Side-chain swaps in a minibinder against a Bosea ArsR-type protein

The target was the HTH arsR-type domain-containing protein from Bosea.

Target sequence: MSIADQAAGHAGRNALVFAALGDPTRLGIIMRLGARGPLSTMSLTSATQLSRQAIAKHLRALEDADLVHGKRGGRDKVWELRTERLEDVGAYLAQISAQWDRALGRLRDFVELERP

Starting binder: GDDDDDDDDDDDEDSVKKLLKSILKKALSGSFKLLDYLKRKISRMDKKSPHGRIAAKELEALEKDMKPPRSVLKLL

A model of the two together, with the target as the first chain:
């Protein structure tokens, strides 16, 4: 079992957040929703060179991470940012960074150990 | 005039970006710094030795685990 597996096991639910945010298109969607408020799938698509299907897939990944919420309004789905989730990300990062610091410290000790 | 607004500070457009960058840097900059130190140190180790191979394997596992938030920070 690797040091990385130990850190990842606790953070399975929160790992969706960073996977969702680790894409320039999805970050762009998040920033646009933060700046402009709720926007339709069509409006978000028109701001890119991507297909509607590709944007919808990105939005579903963000929704799975609970970063956005989509509401169907007739023919248009309208999306808004879940800003309270960003505070949750901060709390999670404080926790996981402590775990990583301990693992990195153990690796440093191992590397700096001089064996007879 | 006396009305010295700092027009350089356009927070409303970048507030989500600024928040995410602040959160990631505050929580993880030390962790990334130590990771990068270890990466340099391990890169100089004899990979033919068991000690060097174990160190490289453990570094790779940590680097993989830390990659998602690091990638986010790089995009911001």
């Amino acid at each position: 079992m690797s040091i990385a597996d130990q850190a990842a096991g606790h953070a399975g639910r929160n790992a969706l957040v960073f996977a969702a945010l680790g894409d320039p298109t999805r970050l762009g969607i998040i920033m646009r929703l933060g700046a402009r408020g709720p926007l339709s799938t069509m409006s978000l698509t028109s701001a890119t060179q991507l297909s509607r299907q590709a944007i919808a897939k990105h939005l579903r990944a963000l929704e799975d991470a609970d970063l956005v919420h989509g509401k169907r309004g007739g023919r248009d789905k309208v999306w808004e940012l879940r800003t309270e989730r960003l505070e949750d990300v901060g709390a999670y990062l404080a926790q996981i960074s402590a775990q990583w610091d301990r693992a990195l410290g153990r690796l440093r000790d191992f590397v700096e150990l001089e064996r007879p | 005039g006396d009305d010295d607004d700092d027009d350089d500070d356009d927070d409303d457009e970048d507030s989500v970006k600024k928040l995410l960058k602040s959160i990631l840097k505050k929580a993880l900059s030390g962790s990334f710094k130590l990771l990068d130190y270890l990466k340099r140190k391990i890169s100089r180790m004899d990979k033919k030795s068991p000690h060097g191979r174990i160190a490289a394997k453990e570094l790779e596992a940590l680097e993989k685990d830390m990659k998602p938030p690091r990638s986010v920070l790089k995009l911001l």

All structures and binding outcomes here were predicted by computer rather than measured.

Mutant 1. K17I+H51I+L59M+L62Y changed both binder helices. In the first, Lys17 had touched target Met31; in the second, His51 had hydrogen-bonded to target Phe110, and Leu59 and Leu62 had covered target Ala103, Leu104 and Leu107. With these swaps in the sequence, predicted affinity was far lower. No reliable complex emerged, leaving the responsible swap unidentified.

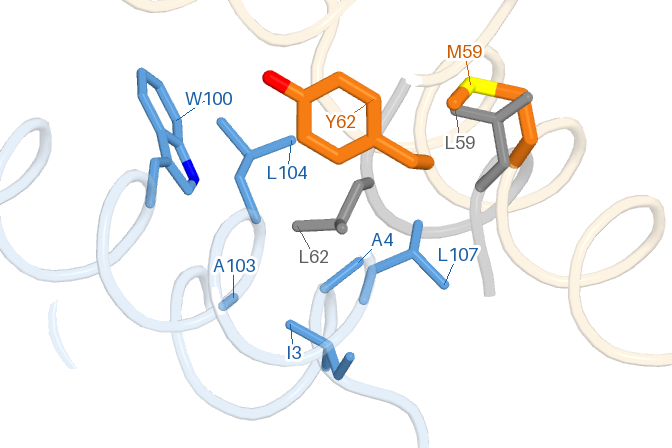
L62Y and L59M overlaid on the earlier pose near target Ala103, Leu104 and Leu107, with old side chains gray, new ones orange and target residues blue. Only one of the repeated predictions is pictured each time, with dashes for its possible hydrogen bonds; a bond that most other predictions lack is treated as absent in the text.

Mutant 2. K17E+L28A+D65N replaced contacts with target Met31 (Lys17), Leu93, Ser97 and Trp100 (Leu28), and Trp100 again (Asp65). The modelled hold on the target was much weaker, with no convincing pose. Shrinking Leu28, in the middle of the first helix, may have left a hydrophobic surface uncovered.

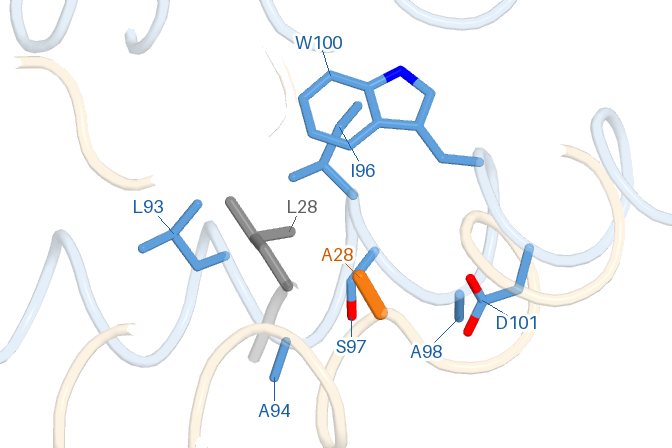
L28A overlaid on the earlier pose near target Leu93, Ser97 and Trp100.

Mutant 3. V16F+P69H altered first-helix Val16, which had rested on target Gly34, and second-helix Pro69, on target Phe18 and Trp100. The pair was predicted to be detrimental to binding. Phe16 touched target Met31 instead, and His69 added a hydrogen bond to target Tyr92, but binder Leu19 left target Leu86 and binder Asp65 left target Trp100. The larger rings perhaps displaced their neighbors.

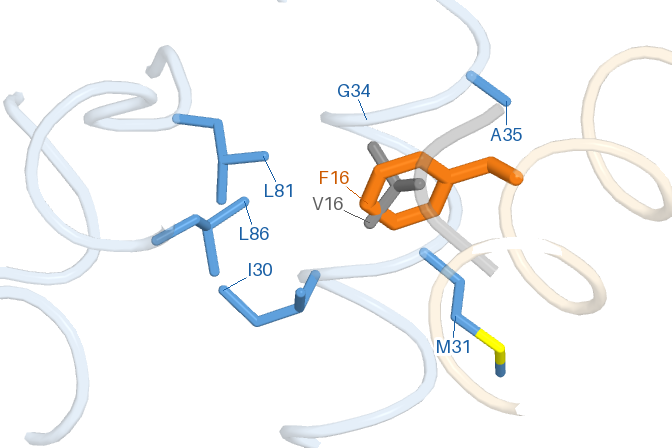
V16F beside target Met31, Gly34 and Ala35.

Mutant 4. S31N+L34M+P69H changed Ser31, hydrogen-bonded to target Asp101, Leu34, against target Leu104, and Pro69 again. Their computed effect was to reduce binding. Asn31 added hydrogen bonds to target Ser97, Met34 reached target Arg108, and His69 bonded to target Tyr92. Binder Leu19 and Met66, however, lost target Leu86 and Leu104 respectively, which may have outweighed the gains.

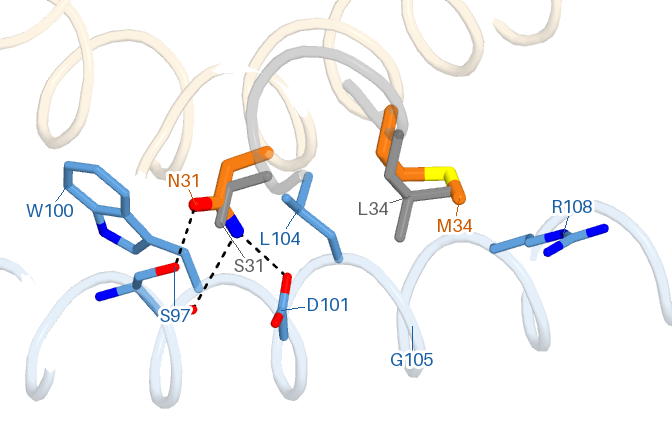
S31N and L34M beside target Ser97, Asp101, Leu104 and Arg108.

Mutant 5. L28Y+L34P+L35Q+L75T replaced four leucines: Leu28 by target Leu93 and Trp100, Leu34 and Leu35 on target Leu104, and Leu75, late in the second helix, across target Gly22, Asp23, Pro24 and Leu27. The prediction was that this mutant bound far worse. It could not be placed reliably, plausibly because proline disrupted the helix while polar groups replaced hydrophobic ones.

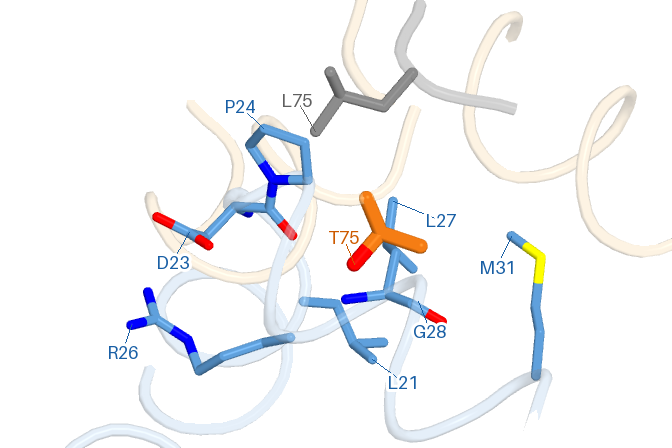
L75T overlaid on the earlier pose near target Asp23, Pro24 and Leu27.

Mutant 6. K41R+E58A+P69H changed residues that had lain against target Val111 (Lys41), Leu107 (Glu58), and Phe18 and Trp100 (Pro69). Once these were in, expected affinity fell. Ala58 kept its contact, but Arg41 sat near target Arg115, where like charges could repel. His69 again bonded to target Tyr92, and binder Leu19 again lost target Leu86.

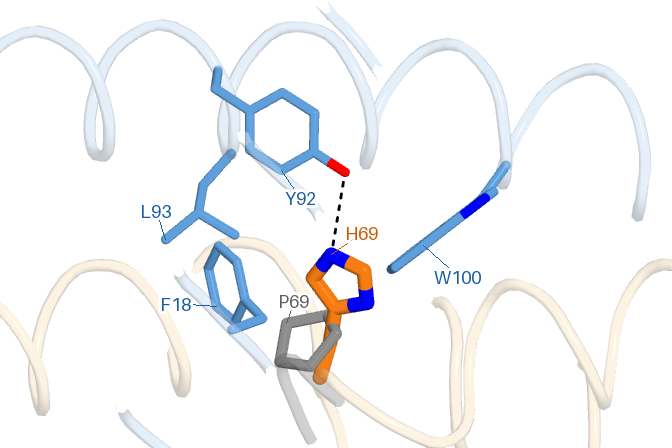
P69H beside target Phe18, Tyr92 and Trp100.

Mutant 7. In E13L+A27L+L62V+V72A, Glu13 had grazed target Ala35, Ala27 had met target Leu93 and Ser97, Leu62 had covered target Ala103 and Leu104, and Val72 target Phe18 and Leu21. The mutant's predicted grip was much weaker, and its position uncertain. Trimming two hydrophobic side chains on the second helix may have cost too much packing.

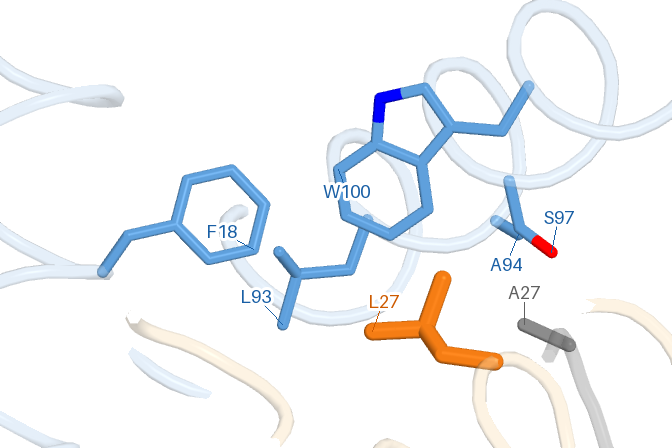
A27L near target Leu93, Ala94 and Ser97.

Mutant 8. L20M+S31N changed first-helix Leu20, only loosely near target Leu21, Leu27 and Leu86, and Ser31, the partner of target Asp101. The combination was computed to be highly detrimental. Met20 reached target Leu21, and Asn31 bonded to target Ser97 instead of Asp101. Binder Leu19, Asp65 and Pro69 each lost a contact, though the size of the drop was not explained.

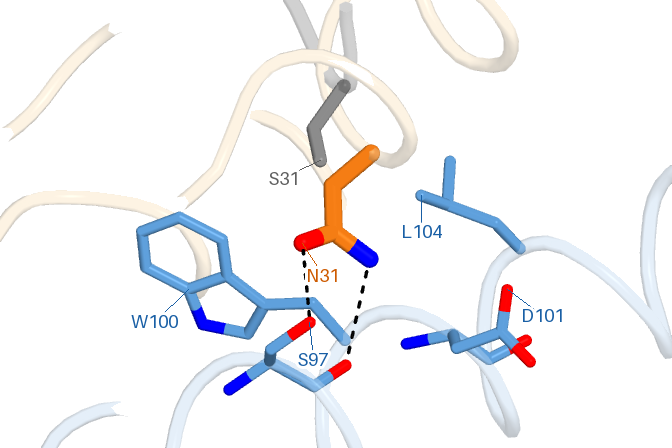
S31N beside target Ser97, Trp100 and Asp101, with the old binder overlaid on the new pose.

Mutant 9. S31A+L75Q removed the hydroxyl that had bonded to target Asp101 and the leucine spanning target Gly22, Asp23, Pro24 and Leu27. This reduced predicted binding. Ala31 made only glancing contacts, while Gln75 bonded to the target Gly22 backbone and kept Leu27 but lost Asp23 and Pro24. One new hydrogen bond apparently did not repay the losses at both sites.

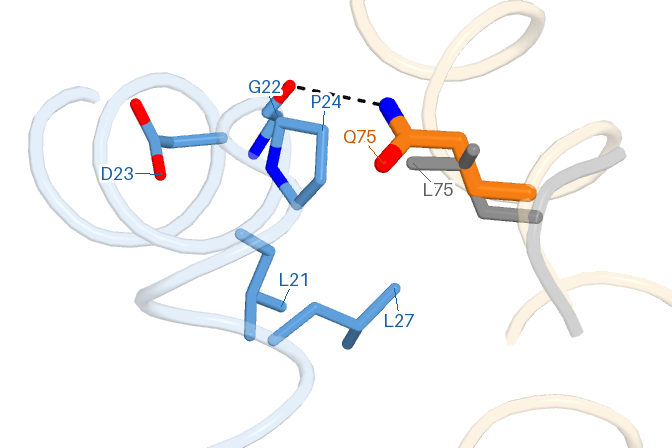
L75Q beside target Gly22, Pro24 and Leu27.

Mutant 10. L28E+M45N+H51L changed Leu28, against target Leu93 and Trp100, loop residue Met45, against target Val111, and His51, bonded to the target Phe110 backbone. This mutant was expected to bind far worse, and no dependable pose was found. Burying a charge at position 28 was a likely cost, and leucine could not supply histidine's side-chain hydrogen bond.

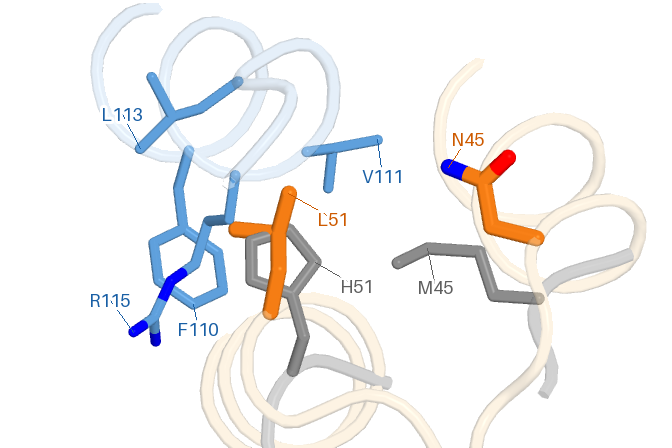
H51L and M45N overlaid on the earlier pose near target Phe110 and Val111.

Mutant 11. I23F+H51K+S71R changed Ile23, on target Leu86, His51, bonded to target Phe110, and second-helix Ser71, which had no lasting contact. With these swaps, predicted affinity rose, making this the best design so far. Phe23 spread over target Leu86, Glu87 and Gly90. Lys51 kept the backbone bond and added target Val111, and Arg71 bonded to the target Gly22 backbone. Long hydrogen-bond donors probably suited these backbone sites, although no swap was tested alone.

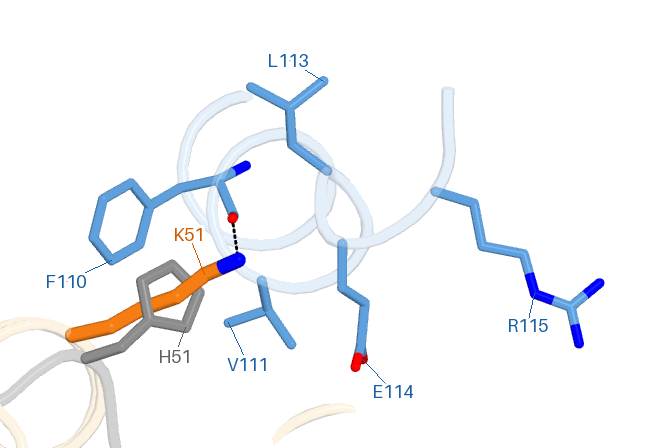
H51K beside target Phe110, Val111 and Leu113.

Mutant 12. Y37I+K41S+L75Y changed Tyr37, hydrogen-bonded to target Glu112, Lys41, then only skimming target Val111 and Glu112, and Leu75, by target Pro24 and Leu27. The modelled hold was weaker than in the best design so far. Tyr75 kept all the leucine's partners, but Ile37 and Ser41 made no lasting contact, suggesting that this end of the first helix needed reach and a hydrogen-bond donor.

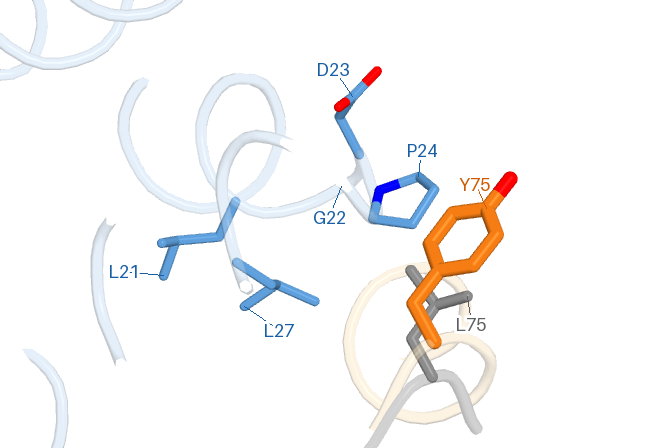
L75Y beside target Gly22, Asp23, Pro24 and Leu27.

Mutant 13. L20I+L75P changed the loosely engaged Leu20, near target Leu21, and Leu75, on target Pro24 and Leu27. The pair was predicted to be severely detrimental, and gave no trustworthy complex. Proline, short and lacking a backbone NH, may have cost both packing and the helix's last turn.

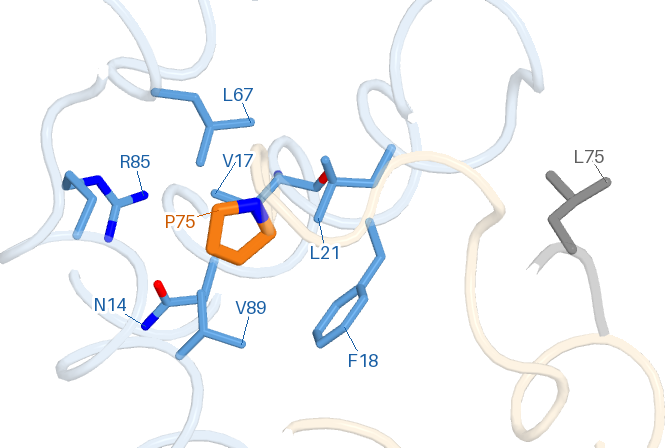
L75P overlaid on the earlier pose, with target Val17, Phe18 and Leu21.

Mutant 14. E13W+L24Y+L75E changed Glu13, by then salt-bridged to target Arg32, Leu24, on target Leu93, and Leu75, on target Pro24 and Leu27. The computed effect was reduced binding. Tyr24 kept its partner, but Trp13 lay on target Arg32 and Ala35 without a charge pair. Glu75 made little contact, and binder Arg71 lost target Gly22. Loosening at both ends of the binder was the likely cause.

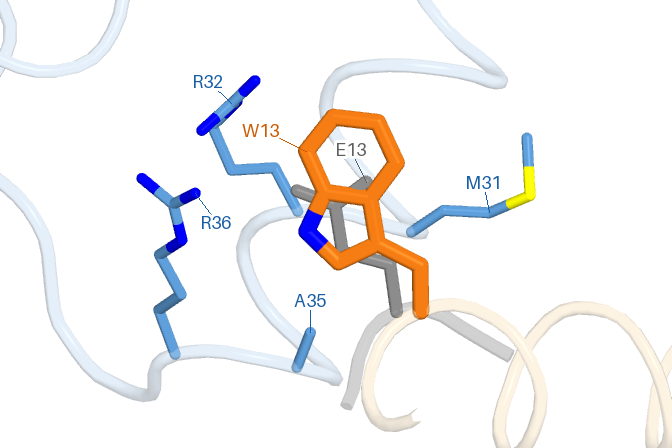
E13W beside target Arg32 and Ala35.

Mutant 15. A27Y+S31N changed two first-helix positions a turn apart: Ala27, on target Leu93 with a backbone bond to Ser97, and Ser31, bonded to target Asp101. This mutant was predicted to bind better and became the best design so far. Tyr27 kept the backbone bond and covered target Gly90, Leu93 and Ala94, while Asn31 bonded to target Ser97. Small glycine and alanine probably left room for the ring. Asn31 had also appeared in two losing mutants, so its own contribution was unclear.

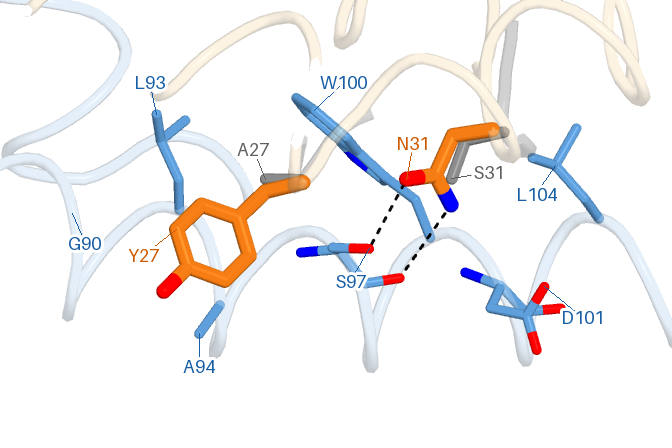
A27Y and S31N beside target Gly90, Leu93, Ala94 and Ser97.

Mutant 16. In D12K+K17R+L20M+I54E, Asp12 had lacked a steady partner, while Lys17 had touched target Met31, Leu20 target Leu21, and Ile54 target Phe110. With these swaps in place, expected affinity was higher, and all were carried forward. Arg17 and Glu54 kept their predecessors' partners, Met20 moved to target Ile30, and binder Lys12 and Val16 both gained target Ala35. Wider coverage by the start of the first helix may have helped. Met20 had accompanied a large loss in mutant 8, so it could not be credited by itself.

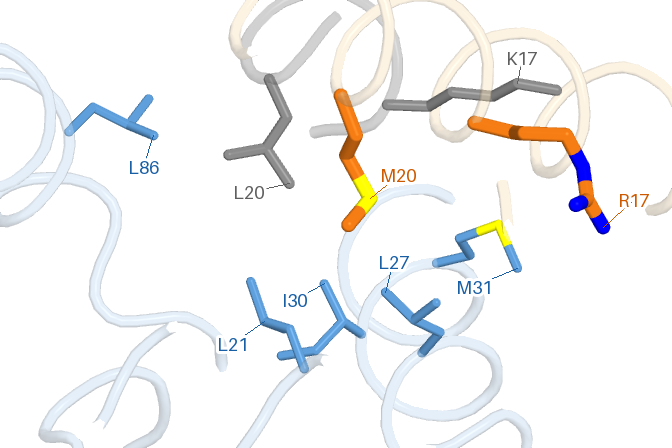
L20M and K17R beside target Leu21, Ile30 and Met31.

Mutant 17. M20L+L24I+N31D changed Met20, on target Ile30, Leu24, on target Phe18 and Leu93, and Asn31, bonded to target Ser97. The predicted hold was far weaker than in the best design so far. Leu20 and Ile24 hardly reached the target, and binder Glu13 lost its salt bridge to target Arg32. Asp31 kept one bond to target Ser97 but sat near target Asp101, so repulsion probably compounded the poorer packing.

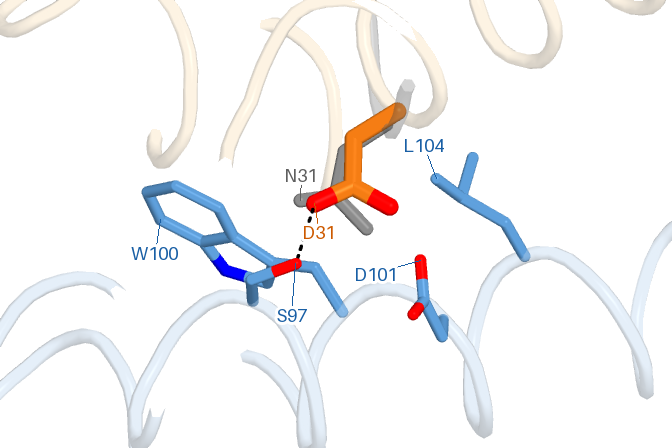
N31D beside target Ser97 and Asp101.

Mutant 18. V16F+Y27H+D65A+P69H changed Val16, on target Met31, Gly34 and Ala35, Tyr27, on target Gly90, Leu93 and Ala94, and Asp65 and Pro69, both on target Trp100. The set was modelled as detrimental. Phe16 retained only target Met31, His27 lost target Gly90, and Ala65 scarcely met target Trp100. His69 bonded to target Tyr92 once more, apparently too little to offset the lost coverage.

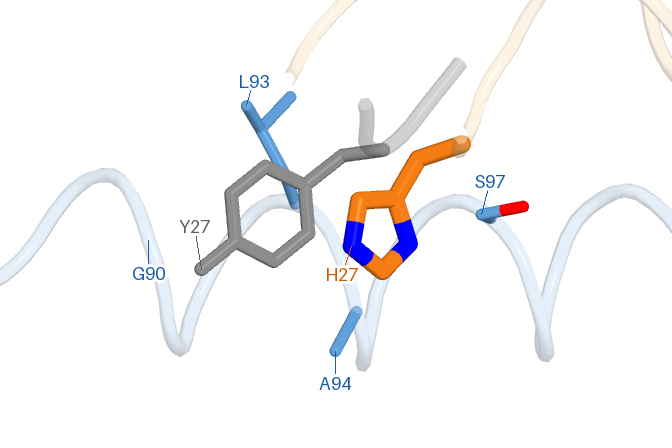
Y27H beside target Gly90, Leu93 and Ala94.

Mutant 19. K25G+K33R+L34M+E60N changed three residues without steady target contacts, plus Leu34, on target Leu104. The swaps did essentially nothing to predicted binding and were not kept. Met34 retained target Leu104 and added Arg108, while the other three stayed off the interface, which probably explained the tolerance.

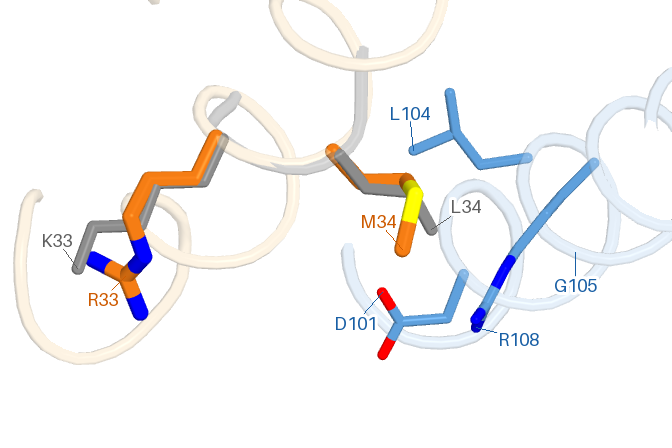
L34M and K33R with target Leu104 and Arg108.

The best design overall was mutant 16, which carried D12K+K17R+L20M+I23F+A27Y+S31N+H51K+I54E+S71R. It had a confidently modelled interface and was predicted to bind far better than the starting binder.

Final binder: GDDDDDDDDDDKEDSVRKLMKSFLKKYLSGNFKLLDYLKRKISRMDKKSPKGREAAKELEALEKDMKPPRRVLKLL

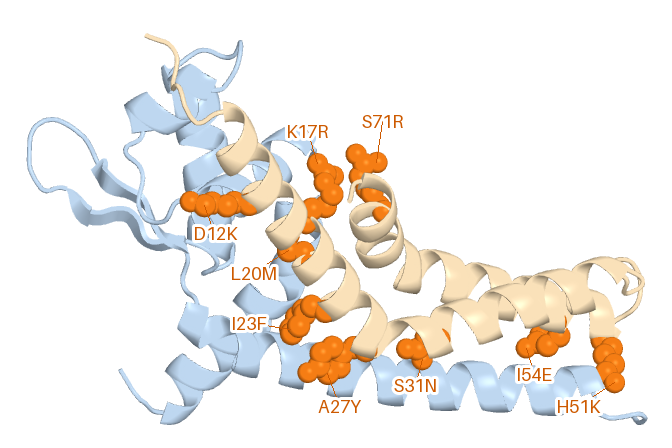
The whole final complex, with the target pale blue, the binder pale orange and side chains that differ from the start as orange spheres.

The predictions favored hydrophobic side chains along the target's long helix. Binder Leu24 and Leu28 covered target Leu93, while binder Leu34, Leu35, Leu38, Ile42, Leu62 and Met66 shared target Leu104 and Leu107. Aromatic rings at binder positions 23 and 27 suited the surface around target Leu93. Elsewhere, the preferred design had compact Val16 by target Gly34, Pro69 on target Phe18 and Trp100, and Leu75 on target Pro24 and Leu27.

The favored polar partners were binder Glu13 for target Arg32, Asn31 for target Ser97, Tyr37 for target Glu112, and long donors at 51 and 71 for the target backbone at Phe110 and Gly22.

Every mutant that replaced binder Leu28, Leu62, Pro69 or Leu75 was predicted to bind worse, although always with other swaps present. The predictions also argued against new prolines in the helices, an acid facing target Asp101, an arginine near target Arg115, and giving up hydrophobic packing for a single new hydrogen bond.